Biochemist: The target is acyl carrier protein from Bacillota: MAFDKIREIIVEQLKVDIDSVTMNTDLLKDLEADSLDAAEILVAIEEEYDIEIPEEEADKFQKVADIVNYVEENR

The starting minibinder is: SEALREAIYRLRDLRRAVPGDEEVRRLINALADRILKEGVESVSDEDIDEVGEIVAPRAAARLAMGLPPEPNN

In silico complex, binder last:
């Protein structure tokens, strides 16, 4: 499922423990990602799935689940 | 989007050019935060260029001292 690949992207970008990334994880609050890290993760996901995430949708993302659900619905 | 990807990669390259520069990191994160919350159109090429003008002499000084950009992991 998309969660496993998205988790791998997050882990690689942030250098965090894979177990620290769950569907309920907030990248900025829980993993101490800075804003550029979050943006790079989003870009990496767009490239992985060959999708474009509109800014108005990206603005609504707070948790990993928000990203995963969007990808599953738009891949 | 292409515009988003281009802007983010420009910011990434600027951060990598001066590893550990806290002032540059804060400037870059302010722009990235604006992009995430308001969209890439909220940050102009001029906004990014202004950061580049701060980075360029610092990156050049580092290269003159043999200090490369952020290394590969």

Structural biologist: All structures and binding outcomes here are computed predictions, with no measurements behind them.

Biochemist: I'm curious whether I8V leaves the target bound more firmly than the starting design does.

Structural biologist: Yes, more firmly, by prediction. In helix 1, binder Ile8 rests against target Leu36, Ala39, Glu40 and Val43. Valine, one carbon smaller, keeps all but Leu36, which suggests that a compact hydrophobic side chain fits this patch more comfortably. This candidate becomes the baseline.

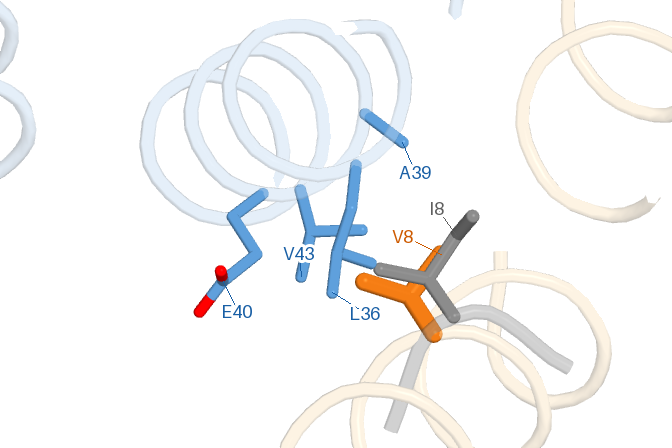
The I8V substitution, with the old side chain gray, the new one orange, and target Leu36, Ala39, Glu40 and Val43 blue. Dashes in these pictures mark polar contacts in a single prediction; the discussion ignores those that don't recur across predictions.

Biochemist: Following L11V/I28F, how does binding compare with the baseline?

Structural biologist: It is predicted to be far worse. Binder Leu11 in helix 1 grazes target Leu36, and Ile28 in helix 2 leans on that same residue. With both substitutions, the binder cannot be placed reliably on the target. Valine might leave a gap or phenylalanine might crowd the site, but this pair cannot separate those effects.

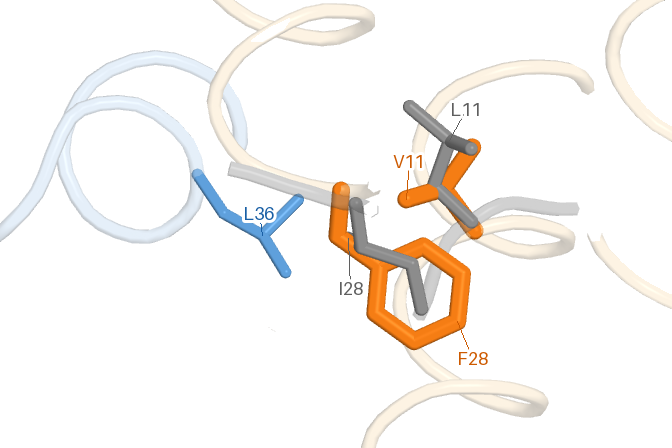
The L11V/I28F substitutions beside target Leu36.

Biochemist: Is the interaction likely to be reinforced by V8Y/A32M?

Structural biologist: No, likely undermined, and severely. Binder Tyr8 adds contact with target Leu36, and Met32 in helix 2 reaches target Ala39. Elsewhere, binder Arg12 leaves target Glu40, the binder's own Leu36 leaves Ala39, and its Arg5 switches salt bridges from target Glu47 to Glu46. I infer that extra bulk at one or both positions disturbs a close fit.

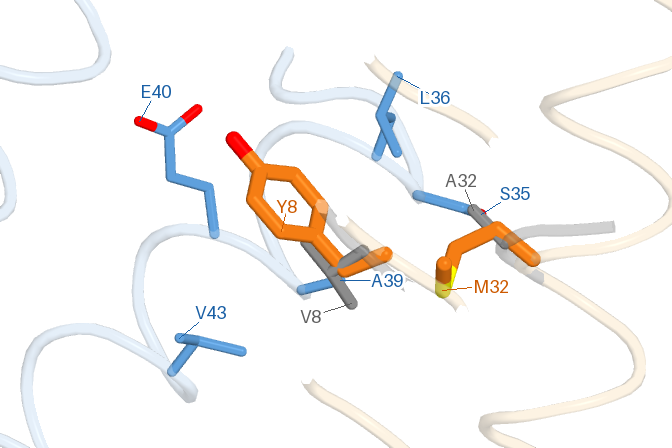
The V8Y/A32M substitutions with target Ser35, Leu36, Ala39, Glu40 and Val43.

Biochemist: Imagine a candidate differing from the baseline only by R15H/A32F. How would its affinity compare?

Structural biologist: Its predicted affinity is much lower. Binder Arg15 in helix 1 forms salt bridges with target Asp34, Asp37 and Glu40. Histidine, shorter and mostly neutral, retains only the contact with target Leu36. Binder Phe32 reaches target Ala39, while binder Leu36 loses target Ser35 and Ala39. A new bridge from binder Arg25 to Asp37 apparently cannot compensate, and either substitution could be responsible.

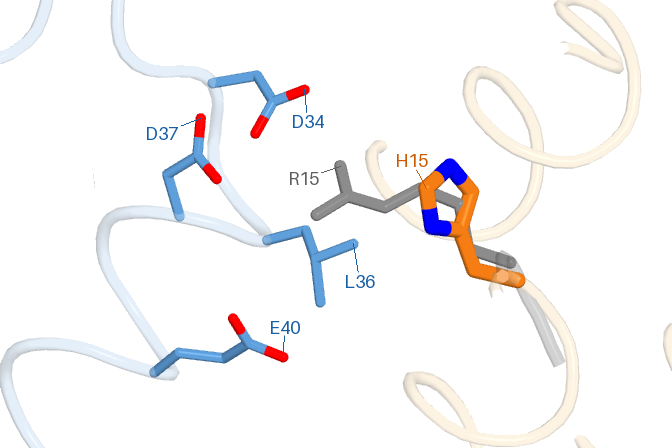
The R15H substitution with target Asp34, Leu36, Asp37 and Glu40.

Biochemist: Does Y9L/R25K leave the target held more firmly?

Structural biologist: No, about as firmly in the model. Binder Tyr9 in helix 1 lies against target Val43, and Arg25 in helix 2 pairs with target Asp34. Neither replacement keeps a consistent contact, so both interactions seem dispensable. The baseline stands.

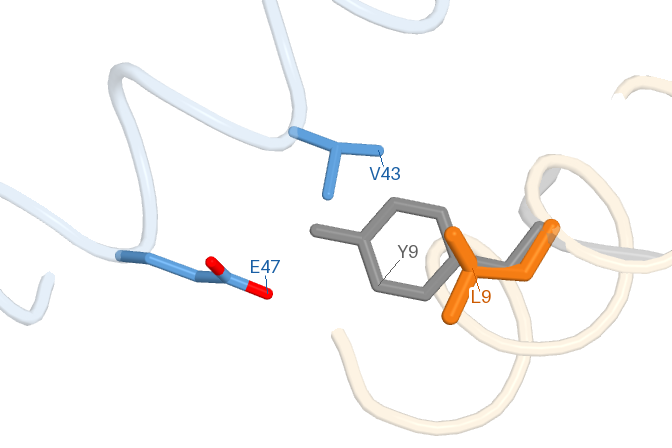
The Y9L substitution with target Val43 and Glu47.

Biochemist: After E38G, how does the binder compare?

Structural biologist: It is expected to bind comparably. Binder Glu38 in helix 2 only brushes target Glu55, as does glycine. Removing a negative charge near an acidic target might seem useful, but this one is probably too peripheral to matter.

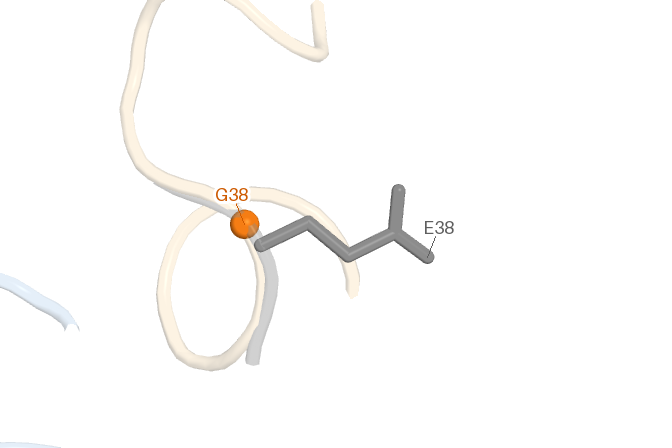
The E38G substitution, with no target residue near enough to draw.

Biochemist: Is I28S likely to strengthen the interaction?

Structural biologist: No, it is likely left as is. Small, polar serine gives up most of isoleucine's contact with target Leu36, and some helix 1 contacts disappear. Meanwhile, binder Asn29 and Asp33 gain hydrogen bonds to target Ser35, which may offset the losses.

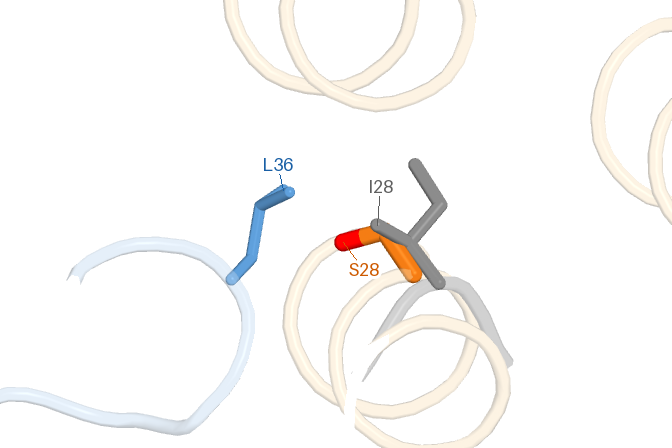
The I28S substitution beside target Leu36.

Biochemist: Suppose the only difference from the baseline is I28V. What happens to affinity?

Structural biologist: Computed affinity is roughly unchanged. Valine preserves the hydrophobic contact with target Leu36, and binder Asn29 gains a hydrogen bond to the backbone of target Ser35. Position 28 seems to tolerate smaller residues without benefiting, so isoleucine stays.

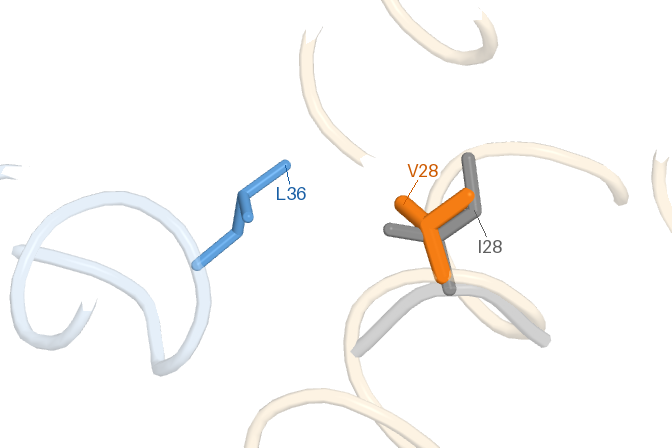
The I28V substitution beside target Leu36.

Biochemist: I'd like your view on whether L11S gives a firmer hold.

Structural biologist: No, the predicted hold is far weaker. Binder Leu11 only skims target Leu36, yet serine there leaves no dependable binding arrangement. So light a contact doesn't explain the result. Perhaps leucine supports the packing of the binder's own helices, which would also fit the outcome of the earlier candidate containing L11V.

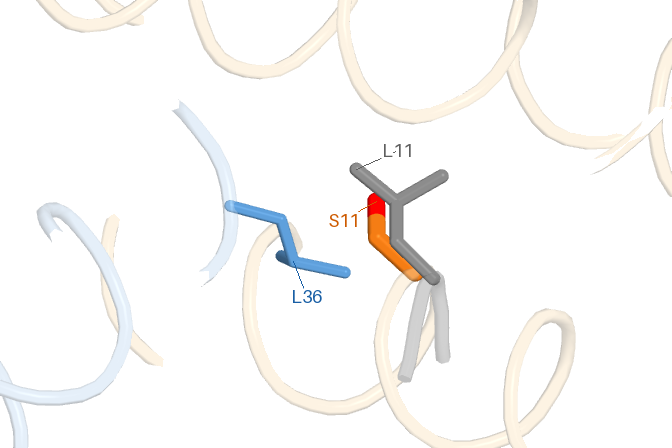
The L11S substitution beside target Leu36.

Biochemist: Following E41G, how does binding compare?

Structural biologist: It is comparable in the prediction. Binder Glu41 sits in a loop, and neither it nor glycine makes lasting contact with the target. Its charge appears to matter little.

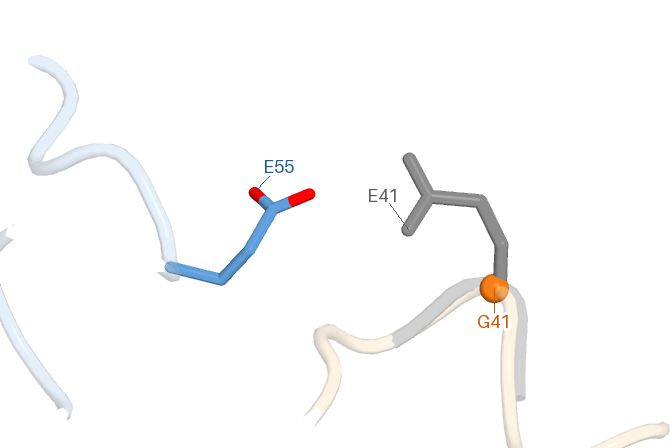
The E41G substitution with target Glu55.

Biochemist: Is Y9F likely to reinforce the interaction?

Structural biologist: No, it likely stays about the same. Phenylalanine lacks tyrosine's hydroxyl but keeps the ring against target Val43. Together with the earlier leucine, this suggests that binder position 9 is fairly permissive. The baseline still carries only I8V.

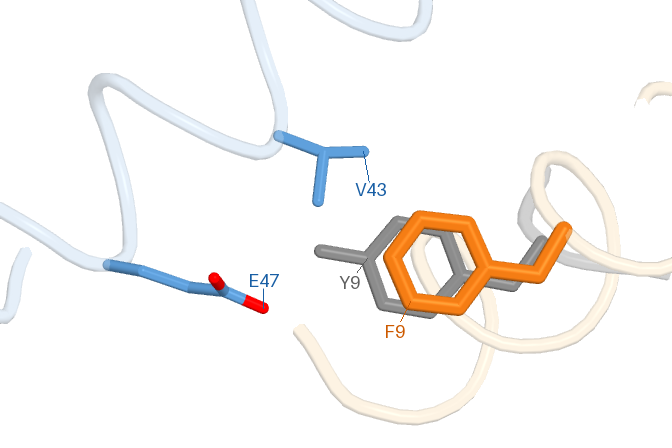
The Y9F substitution with target Val43 and Glu47.

Biochemist: Picture the baseline with just R5A added. How would its affinity compare?

Structural biologist: Predicted affinity is higher. Binder Arg5 in helix 1 lies across target Val43 and Glu47, forming a salt bridge with the latter, while alanine hardly reaches either. The contacts alone don't explain the gain. Possibly immobilizing and desolvating the long arginine costs more than its bridge returns. R5A joins I8V in the baseline.

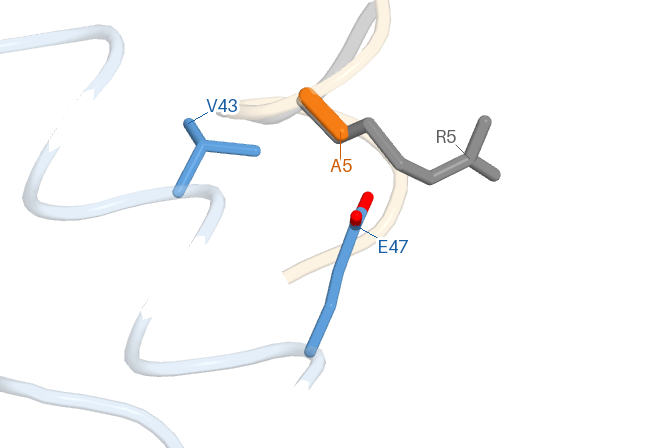
The R5A substitution with target Val43 and Glu47.

Biochemist: Does A60E leave the target bound more firmly than that baseline does?

Structural biologist: No, about as firmly, according to the model. Binder position 60 is in helix 3, where neither alanine nor glutamate engages the target steadily, so the added charge presumably faces solvent.

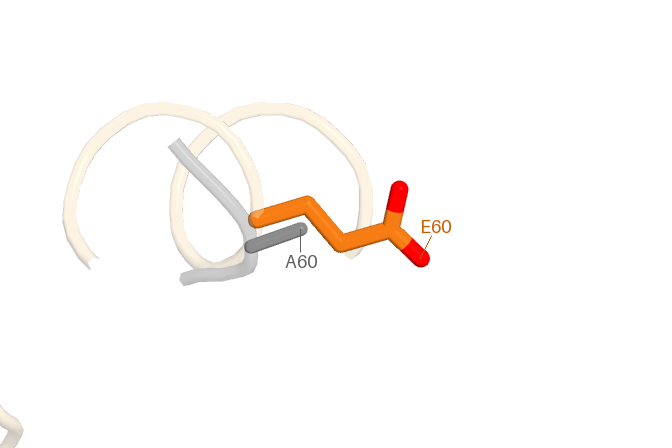
The A60E substitution, with no target residue close enough to show.

Biochemist: With I28V on this baseline, how does binding compare?

Structural biologist: It is again predicted to be comparable. Valine still meets target Leu36, and binder Asn29 again picks up the backbone of target Ser35. Having Ala5 in the binder doesn't change the answer, and the substitution is not kept.

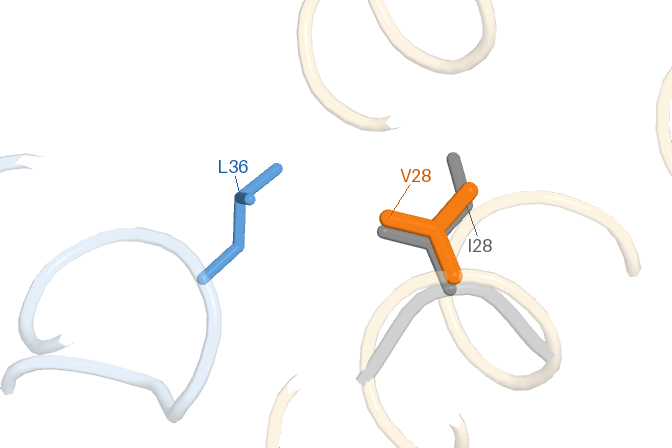
The I28V substitution with target Leu36.

Biochemist: Is the interaction likely to be strengthened by the binder substitution L36P?

Structural biologist: No, it is likely weakened greatly. Binder Leu36 in helix 2 covers target Ser35, Ala38 and Ala39, whereas proline merely grazes target Asp59. Binder Asn29 also loses its hydrogen bonds to target Asp34 and the backbone of target Leu36. Proline cannot donate a helical backbone hydrogen bond, so it may distort the helix as well as remove a hydrophobic contact.

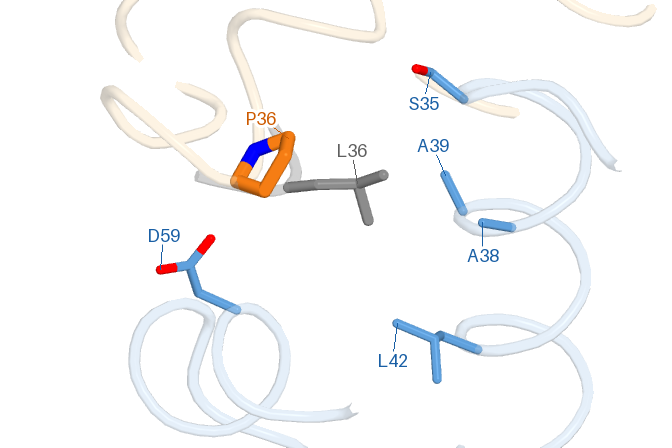
The binder's L36P substitution with target Ser35, Ala38, Ala39, Leu42 and Asp59.

Biochemist: Imagine a candidate that differs from the baseline only by L4K/I28L. How would its affinity compare?

Structural biologist: Its modelled affinity is higher. Binder Lys4 in helix 1 keeps leucine's contact with target Val43, adding a salt bridge to target Glu46 and a hydrogen bond to the backbone of target Ile53. Binder Leu28 only brushes target Leu36. The binder's Asn29 gains contact with target Ser35, while its Ser1 releases target Glu46 and Glu52. Lysine's hydrocarbon stem and charged tip plausibly suit this site, though no candidate isolates it. Both substitutions are kept.

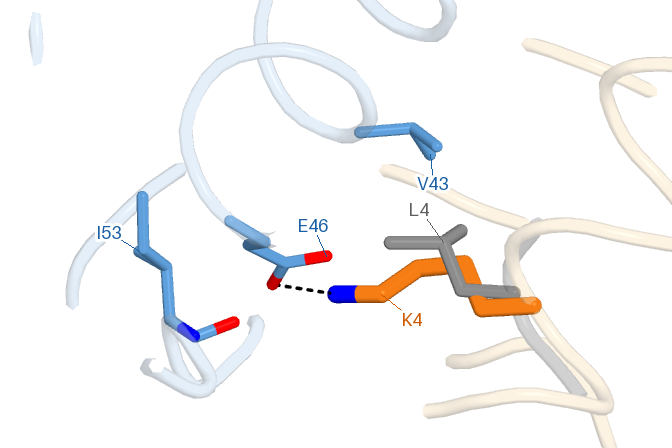
The L4K substitution with target Val43, Glu46 and Ile53.

Biochemist: Which design comes out best overall?

Structural biologist: The one carrying L4K/R5A/I8V/I28L, which is predicted to bind far better than the start. Its sequence is: SEAKAEAVYRLRDLRRAVPGDEEVRRLLNALADRILKEGVESVSDEDIDEVGEIVAPRAAARLAMGLPPEPNN

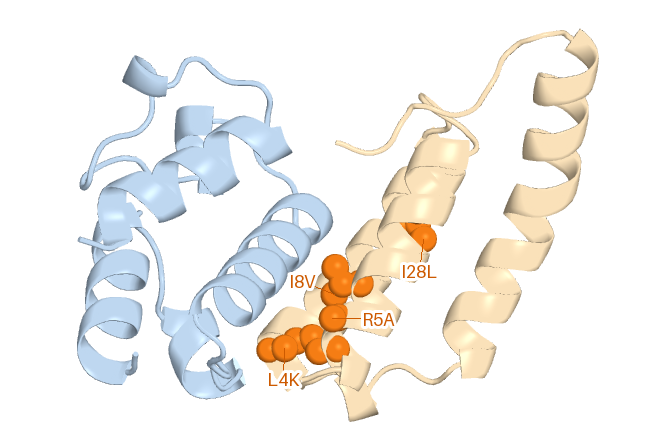
The whole final complex, with the target pale blue, the binder pale orange, and side chains that differ from the start as orange spheres.

Biochemist: What does this target want from a binder?

Structural biologist: The predictions favor two helices fitted closely over target Leu36, Ala39 and Val43, with positive charges reaching the surrounding acids. On the binder, that means compact Val8 and Ala32, with leucines at 11 and 36. Binder Arg15 bridges target Asp34, Asp37 and Glu40, binder Arg12 rests on Glu40, and binder Lys4 reaches target Glu46. Binder Asn29 supplies hydrogen bonds along target Asp34 to Leu36.

Positive charge is not favored everywhere, since alanine outperforms arginine at binder position 5. Positions 9 and 28 accept several side chains, and the substitutions at 38, 41 and 60 make little difference. The predictions argue against serine at 11 and proline at 36. They also disfavor large residues at 8, 28 and 32, valine at 11 and histidine at 15, although those warnings rest only on paired substitutions.